Client: A glutamate near the end of my target sits among arginine and lysine side chains from my antibody Fv. The target is large ribosomal subunit protein uL18 from Sulfurimonas denitrificans.

Target: MKAKVLKSKIANRLKRKRRIRAKISGCASLPRVSVFRSNRYLSVQAINDATATTLTSLSSKATGHKANKEGGAALGAAFAAKLKEVGISQIVFDRNGYQYHGVIAAFGDALRENEIKF

Starting design: VH: QVQLVQSGAEVKKPGASVKVSCKASGYISDYSSAHWVRQAPGQGLEWMGYIVIYFGKTKYNEKFRGKATMTSDTSASTAYMELSSLRSDDTAVYYCARRLKGSRTVGYWGQGTTVTVSS VL: DIVMTQSPSTLSASVGDRVTITCKASQDIDYYLAWYQQKPGKAPKLLISDADTLQSGVPSRFSGSGSGTEFTLTISSLQPDDFATYFCQQLYDTPKTFGQGTKLEIK

Structure prediction before any mutation:
């Protein structure tokens, strides 16, 4: 294995390892963001697993968009603002069984584009 | 293909103001942010702040709070930055930049707008 | 503010040389670092995102590595087109600070 390829593999492994540790350490400062999709709306909440409480939530109904890619992006940007208002900039993203694709990816991409780490 | 086109060069006198525009074309989300970056002649890059185009939500580098005012026009997919009370040390190239899809990284850059402040 | 310190500030090299530019952060920024190339009179061009992710259309002779506080941009065999100024930028927190730049000059 060439040194360049090995270094890249090590860096990618470190990224995955950090995400695994974040899931394990769920707390108020690193909440789990869970997404629920219906045919008409998206819902999202940030959960403190240590206390089993919801820190903040939002629905695509409130943003005026449908459960489509546009609605996912709008919800992601709006939810990032809500997270920052409560002092949260890093999360564990919970796809809630959905693949990271389509509407779910649009939401997650918008979170990252709006200063949220995961 | 995303392109960012900025308004043309400006020559201003001290005390005036200038408004630089940055229009995006191609498929880029207005739910993401536009960033502004300053480069004085012969100098490095300095991050000024961002605006989320759709919501008009801003974050400023504190150095530029009160100097720079960022606004947006969602219908035109355009970000604006106004510089007030211009001084000669505001002479610089002002870049707009947009985030890559799904990333925190800015990867699309406008051509830059040269603002020259001279008496 | 997170301070980004690049070294060296100026680097003289010949076509075919292997060069390394280092960027140090004043605190742990995880992998949230980008590298840019800038030629005189031009906008910066993104080369590397997320410390090690090569952008589409960027030659494979460019590579990035590092995490935490120390990051490296490597050009494995310099070409004439690579003589430019290189900047790192941290994307971990606001203000999204840049390094002071490294000017890569022909020897």
């Amino acid at each position: 294995m060439k040194a360049k390829v090995l270094k890249s593999k090590i860096a990618n492994r470190l990224k995955r390892k950090r995400r695994i540790r974040a899931k394990i350490s769920g707390c108020a400062s690193l909440p789990r963001v869970s997404v629920f999709r219906s045919n008409r709306y998206l819902s999202v909440q940030a959960i403190n697993d240590a206390t089993a409480t919801t820190l903040t939530s939002l629905s695509s109904k409130a943003t005026g968009h449908k459960a489509n890619k546009e609605g996912g992006a709008a919800l992601g940007a709006a939810f990032a603002a809500k997270l920052k208002e409560v002092g949260i900039s890093q999360i564990v993203f919970d796809r809630n069984g959905y693949q990271y694709h389509g509407v779910i990816a649009a939401f997650g991409d918008a979170l990252r584009e709006n200063e949220i780490k995961f | 293909q995303v392109q960012l086109v900025q308004s043309g060069a400006e020559v201003k006198k001290p005390g005036a103001s200038v408004k630089v525009s940055c229009k995006a074309s191609g498929y880029i989300s207005d739910y993401s942010s536009a960033h502004w970056v300053r480069q004085a002649p012969g100098q490095g890059l300095e991050w000024m702040g961002y605006i989320v185009i759709y919501f008009g939500k801003t974050k400023y580098n504190e150095k530029f709070r009160g100097k720079a005012t960022m606004t947006s026009d969602t219908s035109a997919s355009t970000a604006y930055m106004e510089l007030s009370s211009l001084r000669s040390d505001d002479t610089a190239v002002y870049y707009c930049a947009r985030r890559l899809k799904g990333s925190r990284t800015v990867g699309y850059w406008g051509q830059g707008t040269t603002v020259t402040v001279s008496s | 503010d997170i301070v980004m310190t690049q070294s060296p500030s100026t680097l003289s090299a010949s076509v075919g040389d292997r060069v390394t530019i280092t960027c140090k952060a004043s605190q742990d920024i995880d992998y949230y670092l980008a590298w840019y190339q800038q030629k005189p009179g031009k906008a910066p061009k993104l080369l590397i995102s997320d410390a090690d992710t090569l952008q589409s259309g960027v030659p494979s002779r460019f590579s990035g590595s590092g995490s935490g506080t120390e990051f490296t941009l490597t050009i494995s065999s310099l070409q004439p087109d690579d003589f430019a100024t290189y900047f790192c930028q941290q994307l971990y927190d606001t203000p999204k600070t840049f390094g002071q730049g490294t000017k890569l000059e022909i020897k």

Consultant: That is Glu115. The structures here are computed, so every effect on binding is a prediction rather than a measurement. Numbering is sequential along each chain; antibody residues carry VH or VL, and the rest are the target's.

Glu115 forms salt bridges with VH Arg99, VH Arg104 and VL Lys96. Nearby, Glu113 meets the VH loops, and Lys117 lies against VL Tyr32 and VL Tyr92. Each step starts from the baseline, the best design so far.

Client: What does VL Tyr32→Trp do?

Consultant: It underperforms the starting design in silico. The CDR-L1 tyrosine rests against Lys117, and with the larger ring the complex has no reliable predicted arrangement.

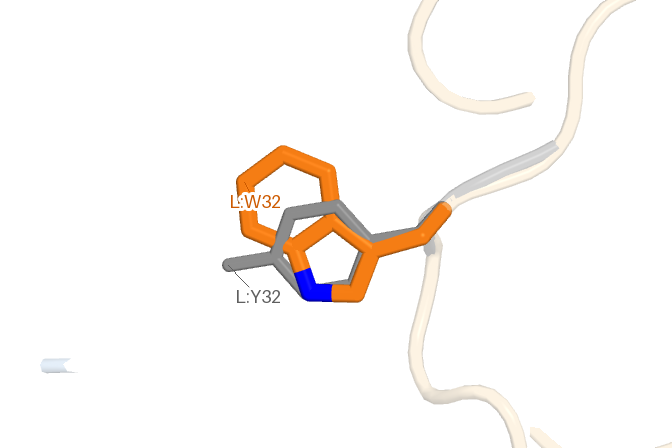
VL Tyr32→Trp, old side chain gray and new orange; target residues, blue in close-ups, are too distant to appear here. The close-ups each come from a single predicted structure, whose polar contacts are dashed; the text counts only contacts that most of the models share.

Client: And VH Arg99→Pro with VL Asp93→Ser?

Consultant: The pair is far superior by the score and becomes the baseline. In CDR-H3, proline keeps the contact with Glu113 but gives up arginine's hydrogen bond to that backbone and its salt bridge to Glu115. The antibody shifts, and VH Ser33 gains backbone hydrogen bonds with Glu113 and Asn114, which may more than repay the loss. VL position 93 makes no lasting contact either way, but neither substitution can take sole credit.

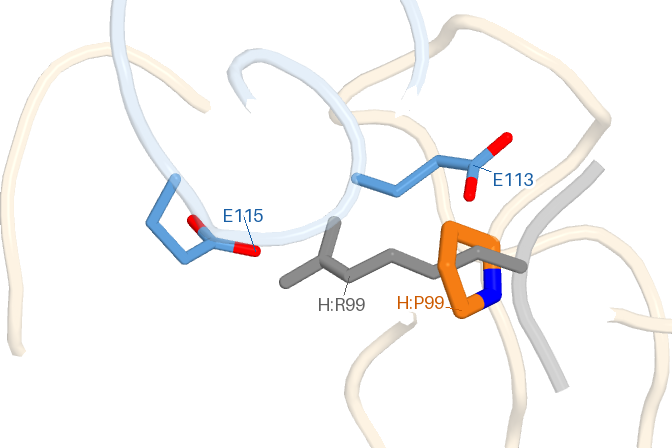
VH Arg99→Pro with target Glu113 and Glu115.

Client: What about VH Gly102→Asp with VL Tyr92→Lys?

Consultant: They underperform heavily in silico. In the baseline, the glycine's backbone bonds to Glu113, while the CDR-L3 tyrosine lies against Lys117 and bonds to it through its backbone. The variant cannot be placed with confidence, perhaps because each new charge would meet a like one.

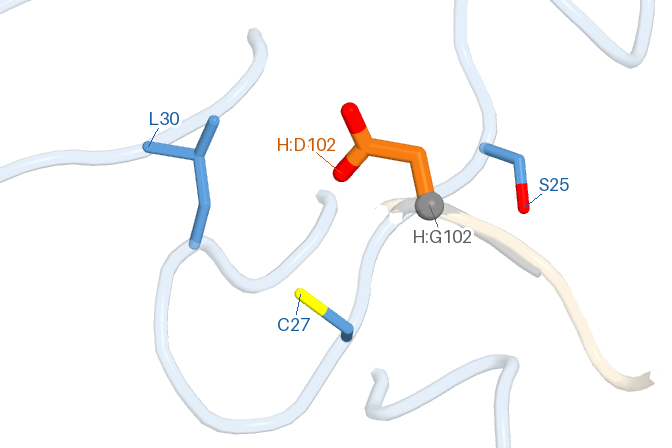
VH Gly102→Asp with target Ser25, Cys27 and Leu30, the old binder overlaid on the new pose.

Client: How does VH Lys101→Asn fare?

Consultant: By the score, it is far inferior. This CDR-H3 lysine pairs with Asp109, and a short, neutral replacement leaves no dependable pose. The salt bridge probably helps anchor the loop.

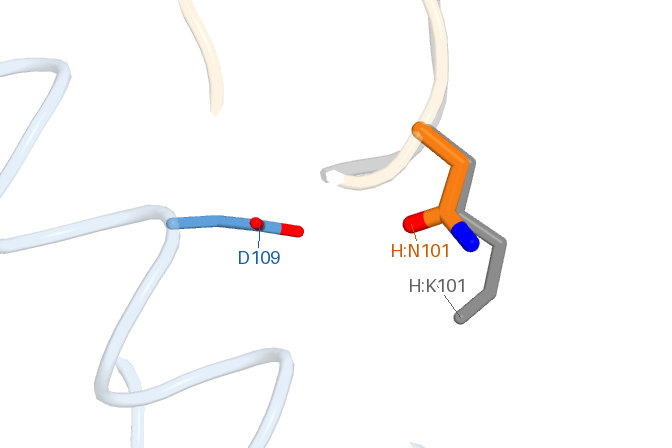
VH Lys101→Asn with target Asp109.

Client: Suppose we combine VH Tyr50→His and VH Lys57→Arg.

Consultant: That underperforms by a wide margin in silico. In CDR-H2, histidine still touches Glu115 but lacks tyrosine's hydrogen bond to Lys84. Arginine preserves the salt bridge to Glu85 and adds contact with Ala81. VH Ser33 loses its bonds to Glu113 and Asn114, which may be the greater cost.

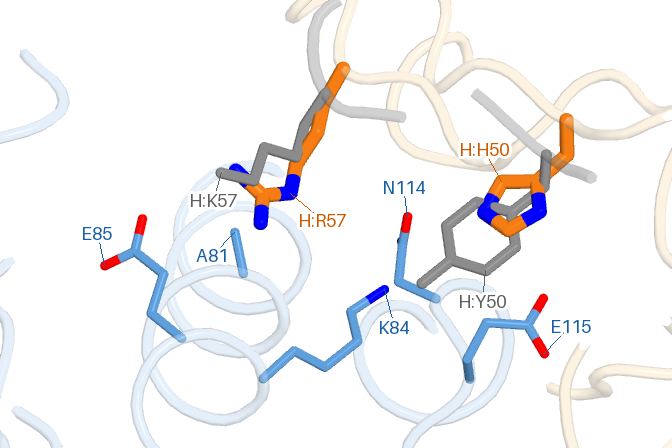
VH Tyr50→His and VH Lys57→Arg with target Ala81, Lys84, Glu85, Asn114 and Glu115.

Client: And VH Tyr50→Arg alone?

Consultant: It is inferior by the score. Arginine gains a salt bridge to Glu115 but puts positive charge beside Lys84, the tyrosine's hydrogen-bond partner. VH Ser33 again loses its backbone bonds, and new contacts elsewhere apparently do not compensate.

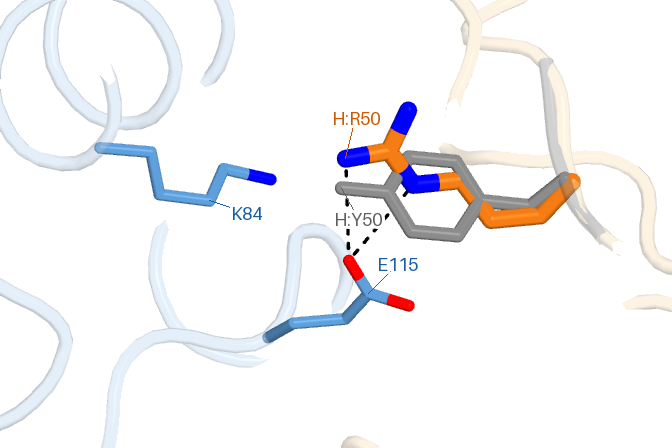
VH Tyr50→Arg with target Lys84 and Glu115.

Client: What happens with VH Ser32→Gly and VH Pro99→Lys?

Consultant: In silico, the design underperforms badly. Both original residues sit against Glu113, and no trustworthy pose emerges without them. Glycine and lysine may loosen their loops, though this step cannot separate their effects.

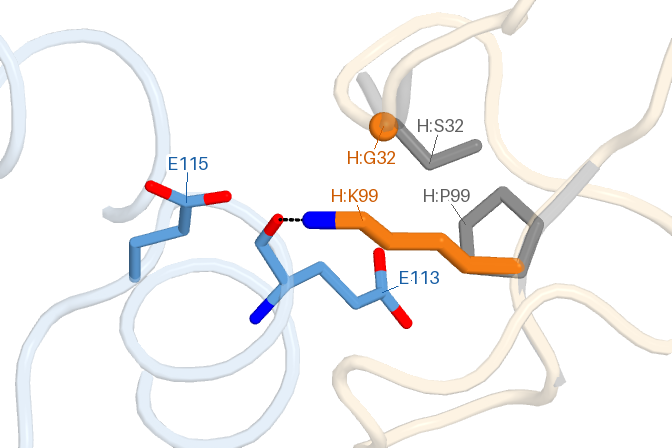
VH Ser32→Gly and VH Pro99→Lys with target Glu113 and Glu115.

Client: How about VH Ile53→Leu with VH Lys57→Asn?

Consultant: The score puts that pair as far inferior. The isoleucine has no stable target contact, whereas the lysine pairs with Glu85. The variant's placement is uncertain; losing the charge is a plausible cause, but leucine could also reshape CDR-H2.

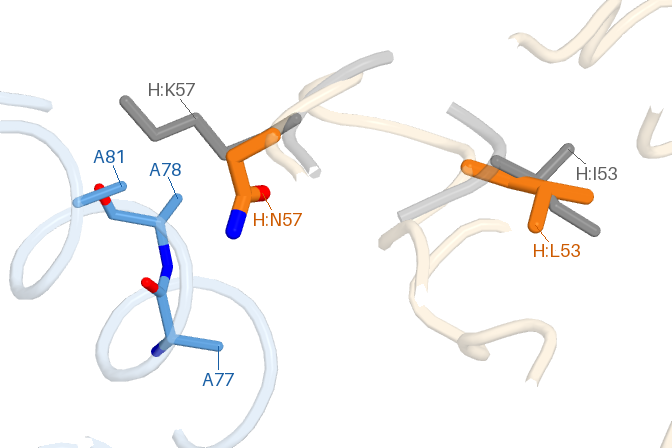
VH Ile53→Leu and VH Lys57→Asn with target Ala77, Ala78 and Ala81.

Client: What does VL Tyr32→Trp do on the present baseline?

Consultant: Here it outperforms in silico and is carried forward. Tryptophan lies against Lys117 as tyrosine does, possibly offering the long side chain a broader face. VH Arg104 no longer crowds Lys117 with like charge, though it loses its bond to the Glu115 backbone, and VL Tyr92 stops packing against Lys117. Since the same substitution sets back the starting design, its value seems to depend on the shifted pose.

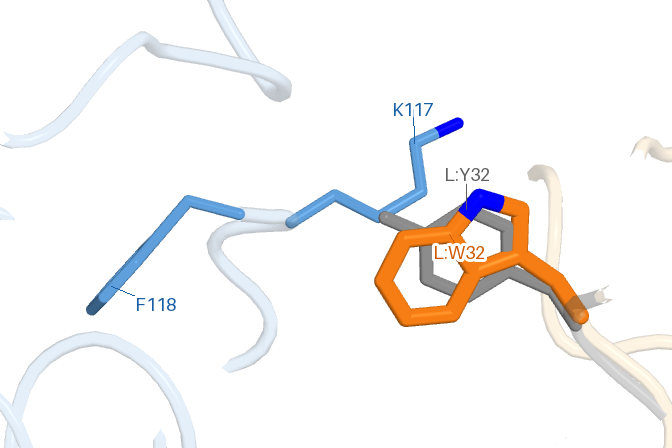
VL Tyr32→Trp with target Lys117 and Phe118.

Client: And VH Tyr50→Gln with VH Val52→Leu?

Consultant: Together they are much inferior by the score. Glutamine hydrogen-bonds to Glu115 and lets go of Lys84, while leucine meets Ala77 instead of valine's partner, Asn114. Contacts appear at His65 and Ala81, but the VH Ser33 backbone bonds disappear, which likely matters more.

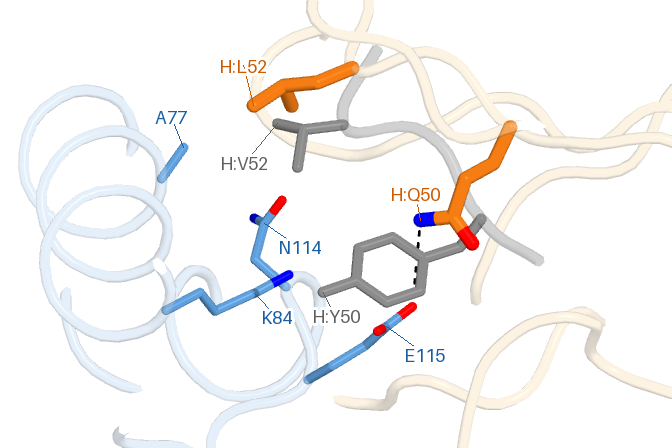
VH Tyr50→Gln and VH Val52→Leu with target Ala77, Lys84, Asn114 and Glu115.

Client: What comes of VH Ser33→Arg with VH Arg104→Gln?

Consultant: They underperform sharply in silico. The new CDR-H1 arginine reaches Asn114 and pairs with Glu115, but approaches Lys84 and loses serine's bonds to Glu113. The glutamine gains a backbone bond to Arg112 while forfeiting a salt bridge to Glu115. VH His35 also releases Glu115, and VH Tyr50 releases Lys84. Moving the positive charge appears to disrupt the surrounding network.

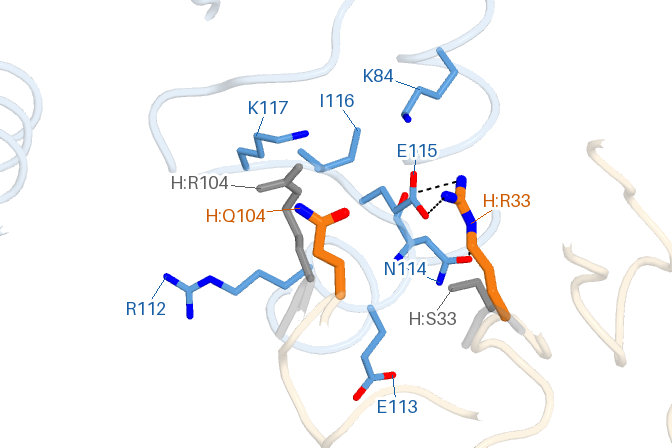
VH Ser33→Arg and VH Arg104→Gln with target Lys84 and Arg112 through Lys117.

Client: Consider VH Lys101→Tyr with VL Leu91→Trp.

Consultant: That design is far inferior by the score. Tyrosine cannot keep the salt bridge to Asp109, and tryptophan adds bulk where leucine only grazes Lys117. No convincing pose results, consistent with a need for the lysine, although crowding could contribute.

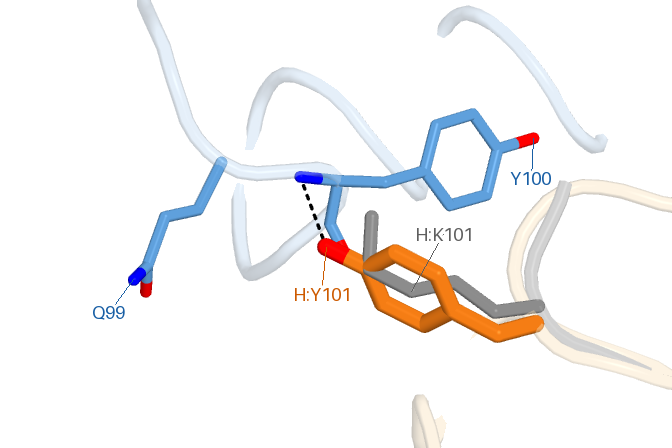
VH Lys101→Tyr with target Gln99 and Tyr100, the old binder overlaid on the new pose.

Client: What about VH Leu100→Gln?

Consultant: It is about level in silico, so the baseline stays. Either side chain only brushes Glu113, which may explain the tolerance. An added contact between VH Lys57 and Ala81 makes no evident difference.

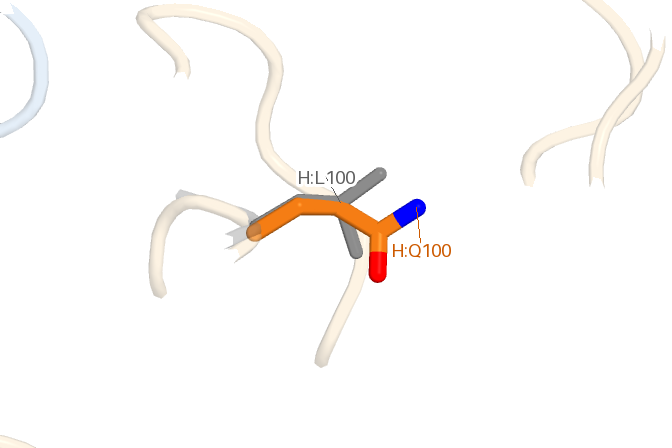
VH Leu100→Gln, with no target residue near enough to draw.

Client: And VH Arg104→Gln by itself?

Consultant: It underperforms in silico. Glutamine still touches Glu115 and Lys117 but loses the Glu115 salt bridge and the Arg112 contact. VH Ser33 sheds part of its bonding, while VL Thr53 gains a bond to Arg16. Arginine's charge and reach seem useful here.

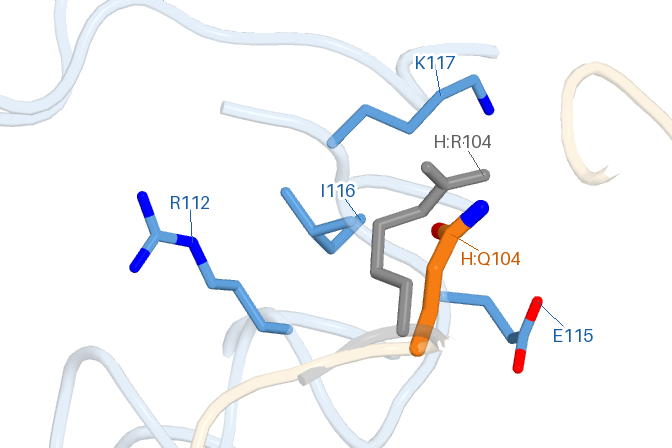
VH Arg104→Gln with target Arg112, Glu115, Ile116 and Lys117.

Client: How do VH Ser33→Lys and VH Ser103→Asp compare?

Consultant: They are inferior by the score, and by a long way. VH Ser33 bonds to Glu113 and Asn114, whereas VH Ser103 merely skims Arg112 and Glu113. The variant has no reliable placement. Lysine may be too large for that close approach, and aspartate may repel Glu113.

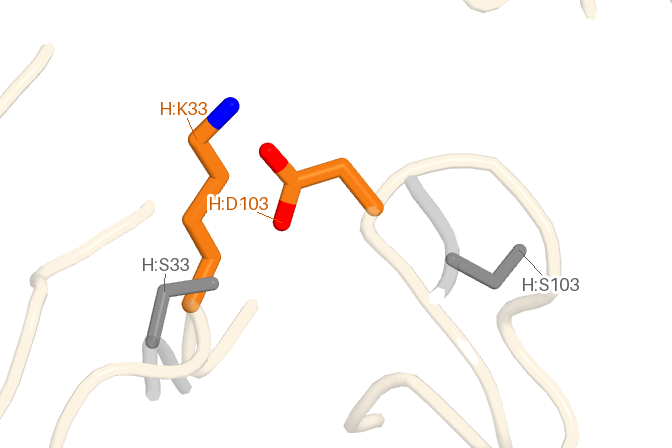
VH Ser33→Lys and VH Ser103→Asp, with no target residue near enough to draw.

Client: What does VH Pro99→His give?

Consultant: A rough tie by the score, so proline stays. Histidine keeps the Glu113 contact and adds hydrogen bonds to its backbone and to Glu115. Meanwhile VH His35 and VH Val52 lose packing against Glu115 and Asn114, respectively, so gains and losses may cancel.

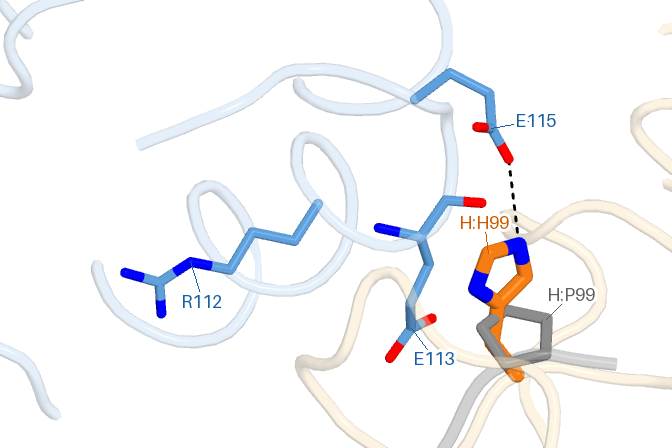
VH Pro99→His with target Arg112, Glu113 and Glu115.

Client: And VH Gly102→Glu?

Consultant: This substitution underperforms greatly in silico. Glycine's backbone bonds to Glu113, and glutamate leaves the pose unresolved. As with aspartate, an acid may be unwelcome near Glu113 and Asp109, or the loop may need glycine's backbone freedom.

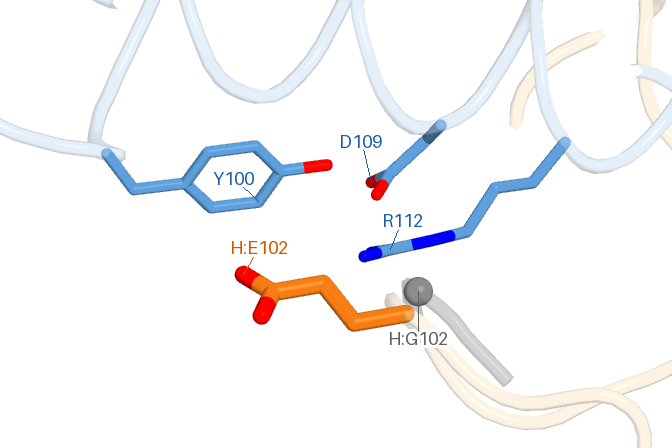
VH Gly102→Glu with target Tyr100, Asp109 and Arg112.

Client: What about VH Val52→Gln with VH Pro99→Arg?

Consultant: By the score, the pair is much inferior. It replaces compact side chains lying against Asn114 and Glu113 with longer, polar ones, and no dependable complex emerges. The starting design docks with that arginine, so it cannot simply take all the blame.

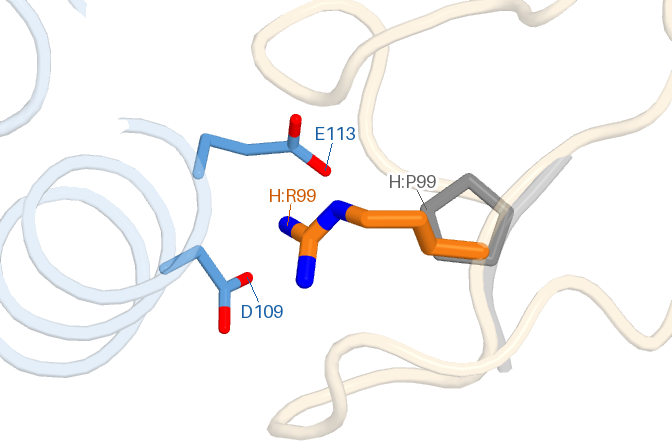
VH Pro99→Arg with target Asp109 and Glu113.

Client: And VL Tyr92→Trp with VL Thr94→Leu?

Consultant: They outperform the baseline in silico, and both are kept. In CDR-L3, tryptophan retains the backbone bond to Lys117 and also packs against it. Leucine lightly touches Lys84 and Glu115, where threonine has no persistent contact. VH Ser33, VH Lys57 and VH Lys59 gain packing against Asn114, Ala81 and Lys84, respectively, although VH Tyr50 loses its Lys84 bond. A snugger fit is a likely explanation, with either substitution possibly responsible.

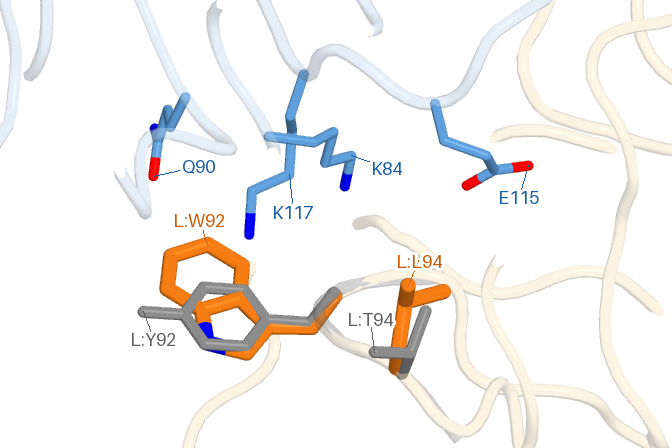
VL Tyr92→Trp and VL Thr94→Leu with target Lys84, Gln90, Glu115 and Lys117.

Client: Which design is best overall?

Consultant: The one carrying VH Arg99→Pro, VL Tyr32→Trp, VL Tyr92→Trp, VL Asp93→Ser and VL Thr94→Leu. It is far superior to the start by the score, and its predicted interface is confident.

Final design: VH: QVQLVQSGAEVKKPGASVKVSCKASGYISDYSSAHWVRQAPGQGLEWMGYIVIYFGKTKYNEKFRGKATMTSDTSASTAYMELSSLRSDDTAVYYCARPLKGSRTVGYWGQGTTVTVSS VL: DIVMTQSPSTLSASVGDRVTITCKASQDIDYWLAWYQQKPGKAPKLLISDADTLQSGVPSRFSGSGSGTEFTLTISSLQPDDFATYFCQQLWSLPKTFGQGTKLEIK

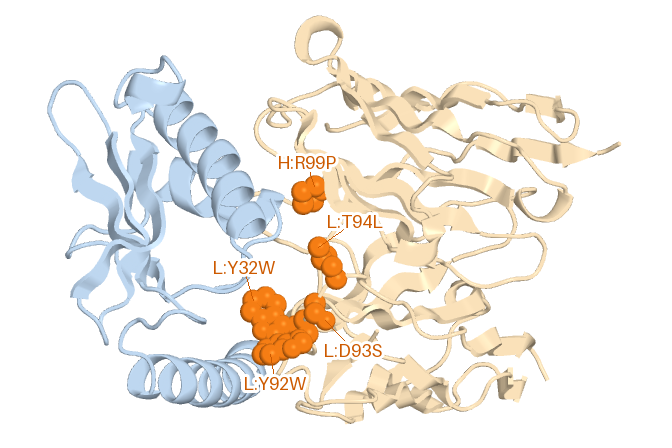
The whole final complex, target pale blue and binder pale orange, with side chains that differ from the start as orange spheres.

Client: So what does this target want from a binder?

Consultant: The predictions favor a close fit along Glu113 to Lys117. Small residues, VH Ser33 and VH Gly102, supply backbone hydrogen bonds, and proline or histidine at VH position 99 rests against Glu113. Glu115 is best surrounded by VH His35, aromatic VH Tyr50, and positive VH Arg104 and VL Lys96. Lys117 suits broad aromatic rings at VL positions 32 and 92, at least in the shifted pose. On the flanks, VH Lys101 and VH Lys57 match Asp109 and Glu85.

The predictions disfavor acids at VH position 102, removing the charge at VH positions 101 or 104, and replacing VH Tyr50. Long, positive side chains at VH position 33 also look unfavorable, though that evidence comes only from paired substitutions. Extra contacts are not expected to improve binding when they cost the backbone bonds of VH Ser33.